Engineer: The target is a spore coat protein from Nitrospirillum amazonense, possibly just one domain of it: MTRRPLPQRRRTRGWRTWLPTALLLALALLLIPHRAQAQCTVSVTTLNYGTYIPFRAFPTNSTGGVTVDCTAALPAGYTVTLSSGNSGSYSSRRMLYGGYNLNYQLFTDSLRSNIWGDGSGSTRTVVGDCLSPCHTVHPIYGSMPAGQIVQPGAYSDTITVTVIY

The starting binder is a 116-residue nanobody: EVKLVESGGGLVQPGGSLRLSCAASGSLSSFNLVGWYRQTPGKQRDLVADITSDGSINYGDSVKGRFTISRDNTKNTVYLQMNSLKPEDTAVYYCYGLKGYRPNYWGQGTQVTVSS

This is the structural model for those sequences.
Amino acid sequence: MTRRPLPQRRRTRGWRTWLPTALLLALALLLIPHRAQAQCTVSVTTLNYGTYIPFRAFPTNSTGGVTVDCTAALPAGYTVTLSSGNSGSYSSRRMLYGGYNLNYQLFTDSLRSNIWGDGSGSTRTVVGDCLSPCHTVHPIYGSMPAGQIVQPGAYSDTITVTVIY
Amino acid sequence: EVKLVESGGGLVQPGGSLRLSCAASGSLSSFNLVGWYRQTPGKQRDLVADITSDGSINYGDSVKGRFTISRDNTKNTVYLQMNSLKPEDTAVYYCYGLKGYRPNYWGQGTQVTVSS
Repeated sequence: MTRRPLPQRRRTRGWRTWLPTALLLALALLLIPHRAQAQCTVSVTTLNYGTYIPFRAFPTNSTGGVTVDCTAALPAGYTVTLSSGNSGSYSSRRMLYGGYNLNYQLFTDSLRSNIWGDGSGSTRTVVGDCLSPCHTVHPIYGSMPAGQIVQPGAYSDTITVTVIY
Repeated sequence: EVKLVESGGGLVQPGGSLRLSCAASGSLSSFNLVGWYRQTPGKQRDLVADITSDGSINYGDSVKGRFTISRDNTKNTVYLQMNSLKPEDTAVYYCYGLKGYRPNYWGQGTQVTVSS
């Protein structure tokens, strides 16, 4: 999961011995309104499922969080999307260990019925509001289906998190 | 530019029904998702219902079984049939659209008030 900060505004500083000209230019720059751009950053809690135990009758679940921090109000709110991961398929998310696979999924809801993706196909996204600068935590509901026969190893996947505003 | 315009809001008694409509000025079928959110003062907008381009439907927990979302792509319109209305359903209802990786599309909102 990744953060995507926006570029900062630039400043100009560069002065010669011509103080009257530099002071007029500096005063003009100070009088020009700087447009504050809303910047949103995203941070995530790693979803750790712990040890997967084959032959359990029920899935292995975990909950993480996506934290959205925005520096200004967003009139249209924001949308948080997740990538499909290494598999390239929202319906078939897989963690990898070498050449071996372990199926998992990420959901928007605690009942784990709505796949969190980018809104393509049957996937959903998460929508949030910023009526003022905001700090909002959105739960990620993870699940690994029961009954998978897998090789021992440390399985992982990489998901890109995008905030659209 | 596509615009979303809601209609059908109003005052209704508890247990009553309303039907909301959302007209899109462009092609409704170009949206990945269309649907409805609602907002009470000082709170974030809550999902009411949405429908994907492939017909998958999702409802918020508090409205499941009482509300029905549908769309008519030939009329570029999304509908929300609201039955068994409760005072807790009082809110501004917003039409919503997600199109690719563009910022969200929102209507201006329509007030629904459930009160005796």

Where does it sit?

Analyst: Across target strands bearing Thr79, Val127 and Ile164 and the neighboring loops, including the stretch from Asp118 to Thr125. Numbering runs sequentially along each chain, with no antibody scheme. The structures and binding changes here are all predictions, with nothing measured. Each variant is compared with the reference, the best design so far.

Engineer: What does p.Asn32Leu do in the binder's CDR1?

Analyst: It underperforms in silico by a wide margin. Asn32 rests against target Gly119, whereas the leucine variant cannot be placed with confidence. A greasy side chain may suit this polar loop poorly.

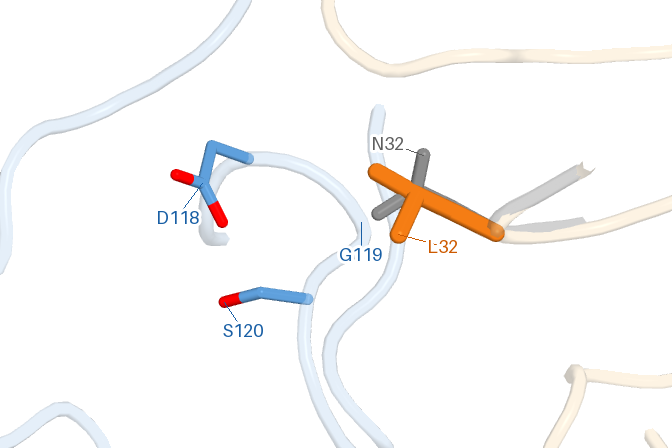
The p.Asn32Leu variant is laid onto the earlier pose near Asp118, Gly119 and Ser120, with the old side chain gray, the new one orange and target residues blue. Each close-up shows one of several predicted models, with close polar atoms joined by dashes; the text counts only contacts that most of the models share.

Engineer: And p.Leu98Phe, in CDR3?

Analyst: This outperforms in silico and becomes the reference. Leucine only skims the surface, while phenylalanine lies against target Thr79, Thr81, Asp118, Thr125 and Ile164. The broad ring probably covers threonine methyl groups and isoleucine more fully. Binder Tyr101 loses its contacts with target Asp118 and Ile164, while binder Tyr96 and Asn104 gain hydrogen bonds.

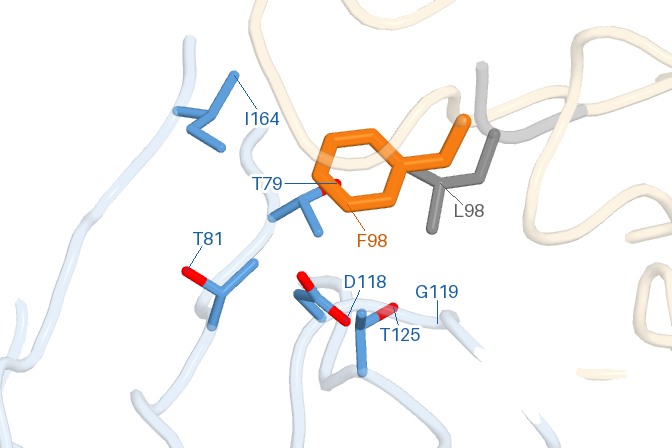
The p.Leu98Phe edit is shown with target Thr79, Thr81, Asp118, Thr125 and Ile164.

Engineer: How does p.Asn58Tyr fare in CDR2?

Analyst: It heavily underperforms in silico. In the reference, Asn58 only grazes target Asn114 and Arg124. Tyrosine leaves the placement of the binder uncertain, so crowding by the ring is only a guess.

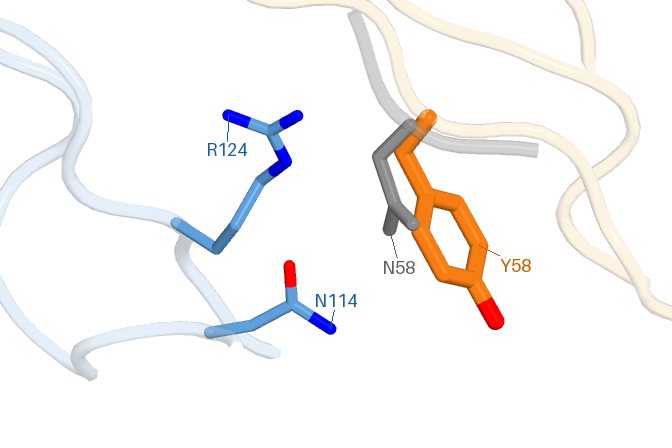
The p.Asn58Tyr edit appears beside target Asn114 and Arg124.

Engineer: What about p.Asn58Glu?

Analyst: It too underperforms in silico by a large margin. Glutamate makes a hydrogen bond to target Asn114 and a salt bridge to Arg124, both more than Asn58 offers. Elsewhere, the recently gained bonds from binder Tyr96 and Asn104 disappear. Burying another charge may cost more than it returns, but the contacts do not explain so large a drop.

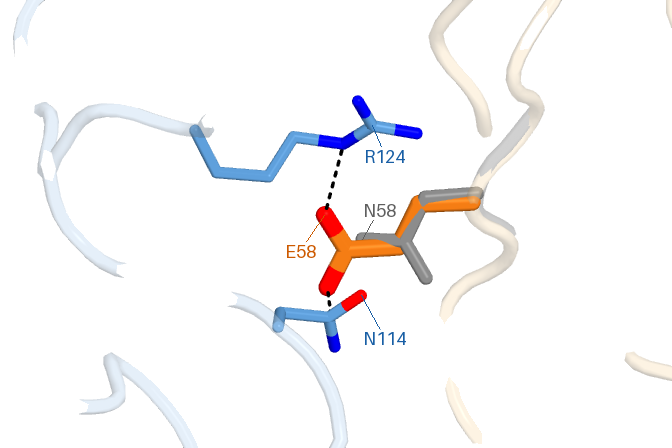
Target Asn114 and Arg124 are drawn around p.Asn58Glu.

Engineer: Back in CDR3, what comes of p.Arg102Tyr?

Analyst: The variant outperforms in silico, and the edit is kept. Either residue just brushes target Ile164, so the benefit seems indirect. Binder Pro103 now meets target Tyr165, and binder Asn104 trades its hydrogen bond to the Ile164 backbone for the backbones of target Ala76 and Tyr78. The loop may settle more favorably, despite losing contacts from Tyr96 to target Thr79 and from Phe98 to Thr81.

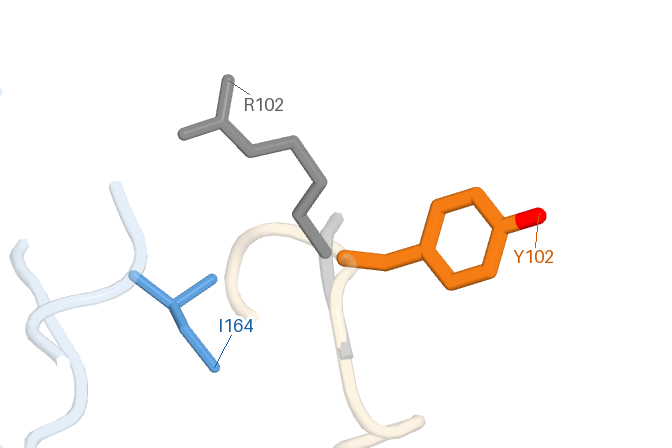
The p.Arg102Tyr edit is shown near target Ile164.

Engineer: Does p.Leu33Ile in CDR1 change anything?

Analyst: It ties in silico, so the reference stays. Isoleucine sits against target Gly119 and Arg124, which leucine hardly reaches. However, the new CDR3 contacts with target Ala76, Tyr78 and Tyr165 give way to others, and the exchanges may cancel.

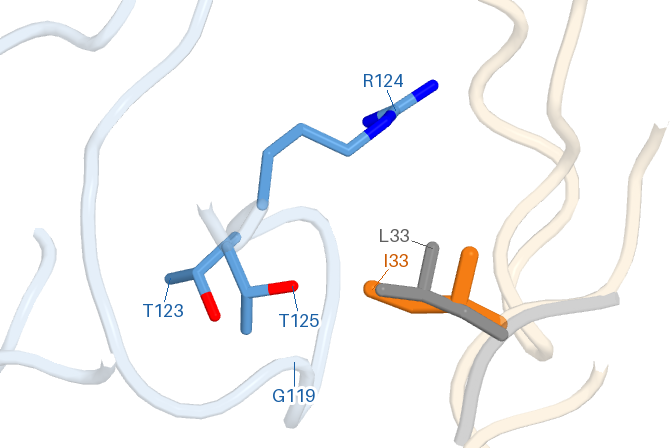
The p.Leu33Ile edit appears with target Gly119, Thr123, Arg124 and Thr125.

Engineer: And the pair p.Leu33Ile/p.Tyr101Gly?

Analyst: Together they outperform in silico, and both are carried forward. Ile33 again meets target Gly119 and Arg124, this time with the other contacts intact. CDR3 position 101 has only marginal contact with target Ile164 before and after. Since isoleucine alone is neutral, glycine probably contributes, alone or in combination, perhaps by letting the loop turn more easily.

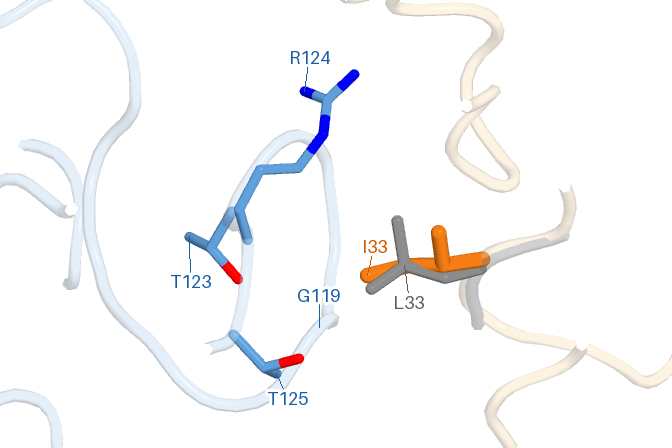
The pair's p.Leu33Ile edit is shown with target Gly119, Thr123, Arg124 and Thr125.

Engineer: What happens with p.Ser53Arg/p.Gly101Arg, in CDR2 and CDR3?

Analyst: The pair underperforms in silico. Ser53 skims target Gly121, but Arg53 finds no lasting partner, and Arg101 gets no more from target Ile164 than glycine does. Binder Pro103 loses target Tyr165, and Asn104 loses its bonds to the target backbone, though other CDR3 contacts form. Neither edit can be blamed individually.

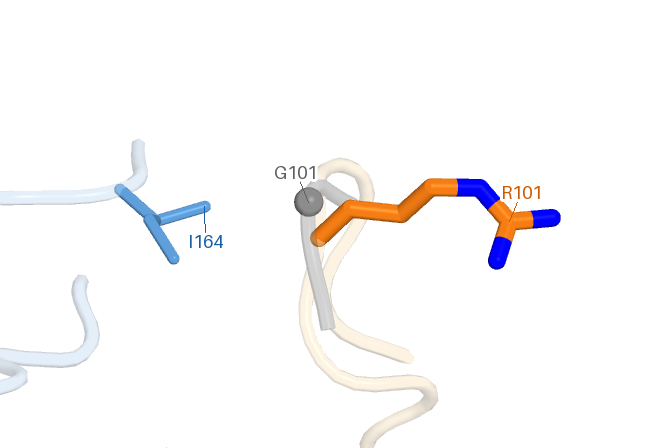
The pair's p.Gly101Arg edit appears near target Ile164.

Engineer: How about p.Ser56Ile, in CDR2?

Analyst: In silico, it underperforms. Isoleucine keeps the contact with target Ser122 and the backbone hydrogen bond to Arg124. It has no hydroxyl, though, and serine's additional bond to that arginine vanishes, which likely explains the decline.

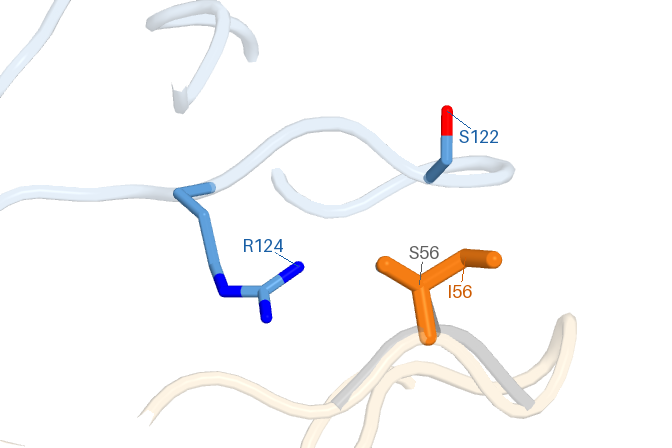
Target Ser122 and Arg124 accompany p.Ser56Ile.

Engineer: And p.Ile33Phe?

Analyst: That underperforms in silico. The ring keeps target Arg124 but lets go of Gly119. Binder Asn32 and Phe98 gain contacts with this target loop, while Thr52 and Asp54 lose theirs with Gly121, Ser122 and Arg124. The extra bulk may push CDR2 away.

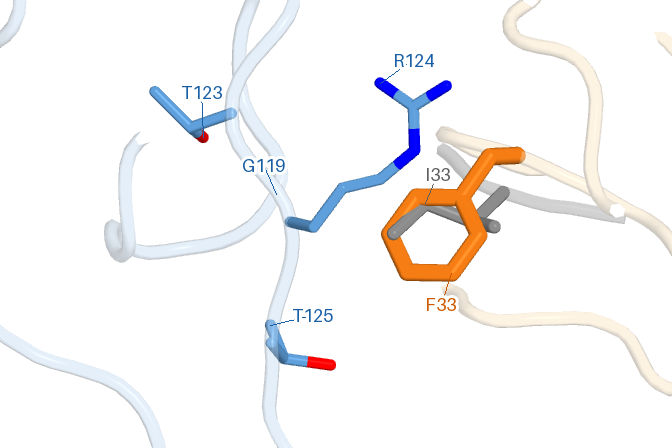
The p.Ile33Phe edit is drawn with target Gly119, Thr123, Arg124 and Thr125.

Engineer: What does p.Asn32Thr give?

Analyst: A draw in silico, and it is not adopted. Threonine replaces asparagine's simple contact with a hydrogen bond to the backbone of target Gly119, which binder Phe98 now also touches. Taken with the leucine result, this suggests that position 32 prefers a small polar residue.

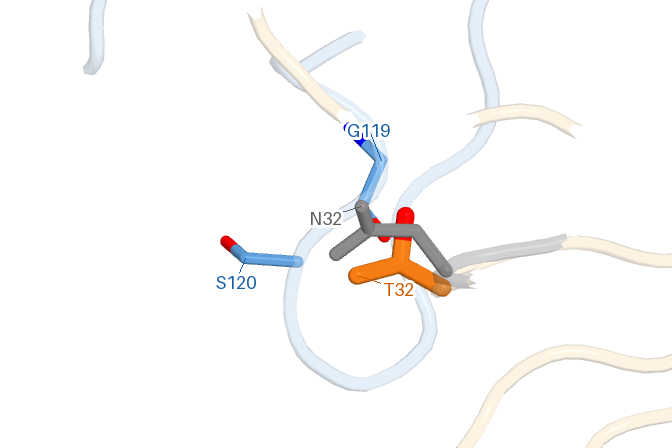
The p.Asn32Thr edit is shown beside target Gly119 and Ser120.

Engineer: What of p.Ser53Gln/p.Asn58Leu, both in CDR2?

Analyst: The variant holds level in silico, leaving the reference unchanged. Gln53 gives up serine's faint contact with target Gly121, while Leu58 lies closer against Asn114 and Arg124 than asparagine does. Position 58 may tolerate a neutral residue of modest size, though the edits could be offsetting each other.

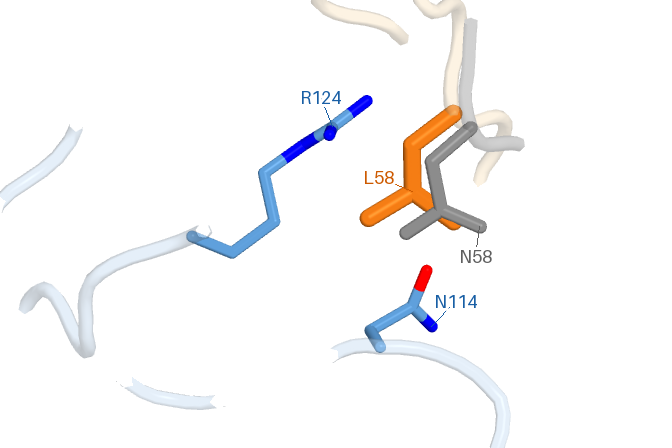
The pair's p.Asn58Leu edit appears with target Asn114 and Arg124.

Engineer: And p.Phe98Asn?

Analyst: It underperforms sharply in silico. The ring's contacts with target Thr79, Thr125 and Ile164 shrink to a glancing touch on Asp118, and binder Asp54, Pro103 and Asn104 also lose contacts. A small amide presumably cannot cover this nonpolar patch.

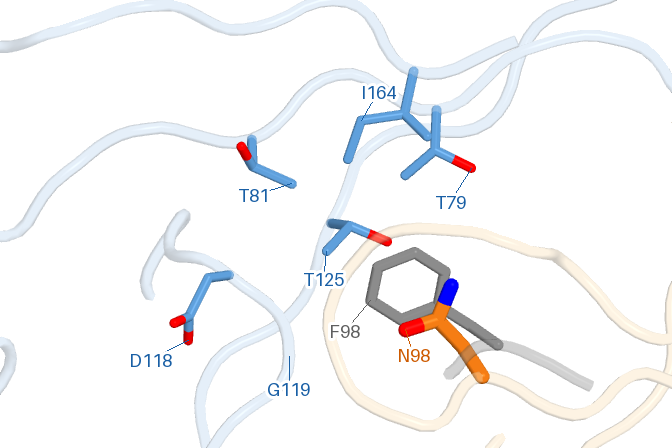
The p.Phe98Asn edit is drawn among target Thr79, Asp118, Thr125 and Ile164.

Engineer: How does p.Tyr96Thr/p.Gly101Tyr do, with both edits in CDR3?

Analyst: In silico, the pair underperforms severely. Tyr96 leans on target Val127, whereas threonine holds no consistent contact. Tyr101, like glycine, only grazes target Ile164, and binder Asn104 loses its bonds to target Ala76 and Tyr78. Uncovering the valine is a plausible cause, but this variant cannot separate the edits.

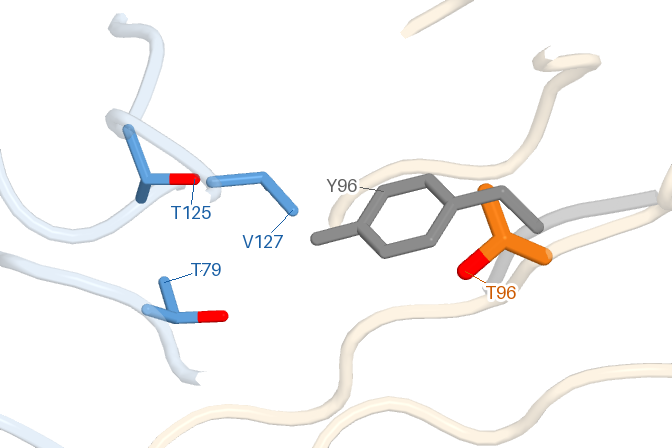
The pair's p.Tyr96Thr edit is shown with target Thr79, Thr125 and Val127.

Engineer: What about p.Tyr102Trp?

Analyst: It matches the reference in silico and is not kept. Both rings stay at the fringe of target Ile164, with no contacts changing elsewhere. Either aromatic seems acceptable, and the larger one adds nothing evident.

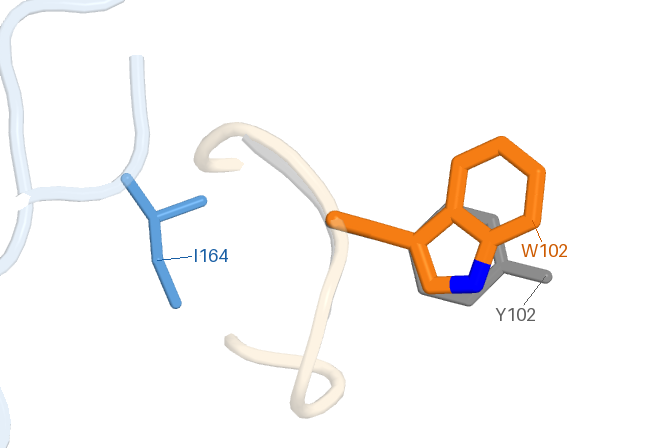
The p.Tyr102Trp edit appears near target Ile164.

Engineer: And the reversion p.Phe98Leu?

Analyst: It underperforms in silico. Close contact with target Thr79, Thr125 and Ile164 fades to a light brush over the area. The loss is milder than with asparagine, which suggests that both nonpolar character and the ring's breadth matter.

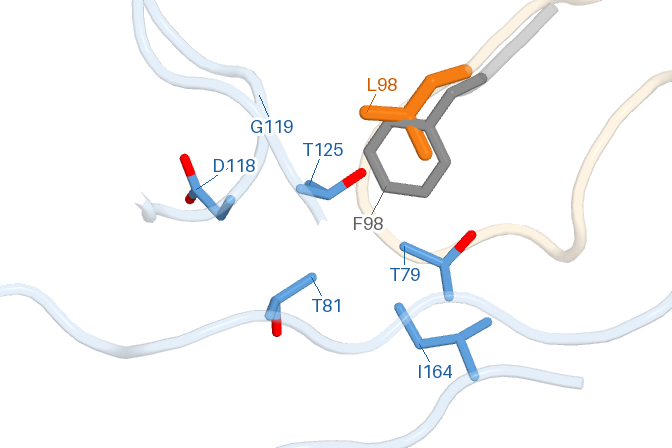
The p.Phe98Leu edit is shown among target Thr79, Asp118, Thr125 and Ile164.

Engineer: What does p.Tyr96Thr do alone?

Analyst: By itself, it greatly underperforms in silico. Position 96 loses target Val127 and the pose shifts. Binder Phe98 leaves target Thr79 and Thr125 for the valine, and binder Asn32 leaves Gly119. New hydrogen bonds from binder Arg45 and Gly101 do not compensate. This edit is enough for a large loss, and Tyr96 appears to hold the binder in register.

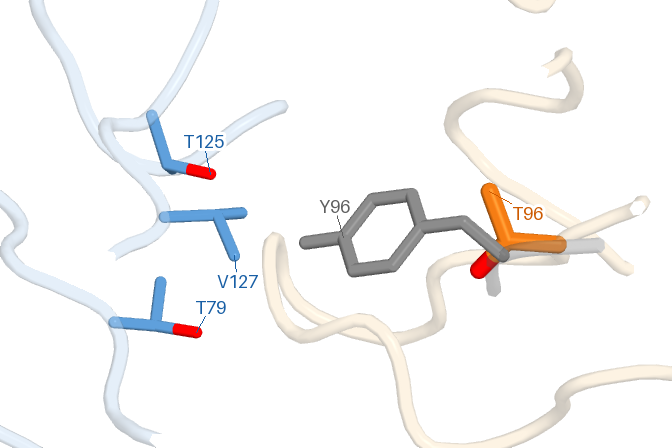
Target Thr79, Thr125 and Val127 are drawn around p.Tyr96Thr.

Engineer: Which design is best overall?

Analyst: The one carrying p.Leu33Ile/p.Leu98Phe/p.Tyr101Gly/p.Arg102Tyr. It far outperforms the start in silico, with a confidently predicted interface. Its sequence is: EVKLVESGGGLVQPGGSLRLSCAASGSLSSFNIVGWYRQTPGKQRDLVADITSDGSINYGDSVKGRFTISRDNTKNTVYLQMNSLKPEDTAVYYCYGFKGGYPNYWGQGTQVTVSS

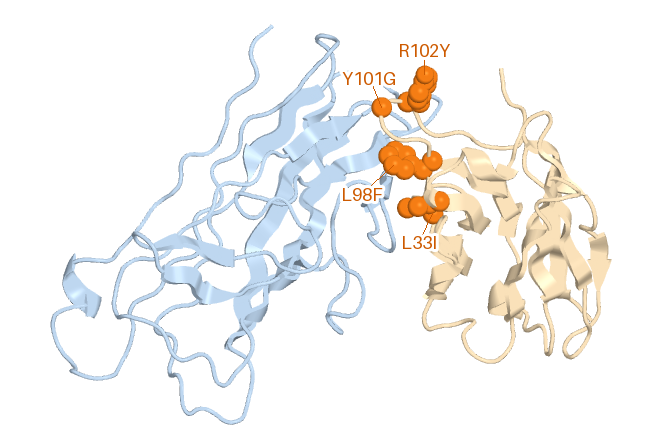
The whole final complex shows the target in pale blue, the binder in pale orange and the side chains changed from the start as orange spheres.

Engineer: So what does this target want from a binder?

Analyst: The predictions favor aromatic cover for its strands: binder Tyr96 against target Val127, and Phe98 over Thr79, Thr125 and Ile164. Along the target's Gly119 to Arg124 loop, they favor a small polar residue at binder position 32, an aliphatic one at 33 and serine's hydroxyl at 56. In CDR3, they favor Gly101 alongside Ile33, and an aromatic at 102, probably through effects on loop shape.

The model also pairs binder Asp50 with target Arg124 and binder Arg45 with target Asp129. Binder Tyr37 and Trp106 flank target Val127, and binder Asn104 hydrogen-bonds to target Ala76, Tyr78 and Thr79. None of these binder residues is edited, so their importance is untested.

The predictions argue against shrinking binder positions 96 or 98, and against leucine at 32, phenylalanine at 33, isoleucine at 56, tyrosine or glutamate at 58, and arginines at 53 and 101 together. Even a new salt bridge need not improve predicted binding.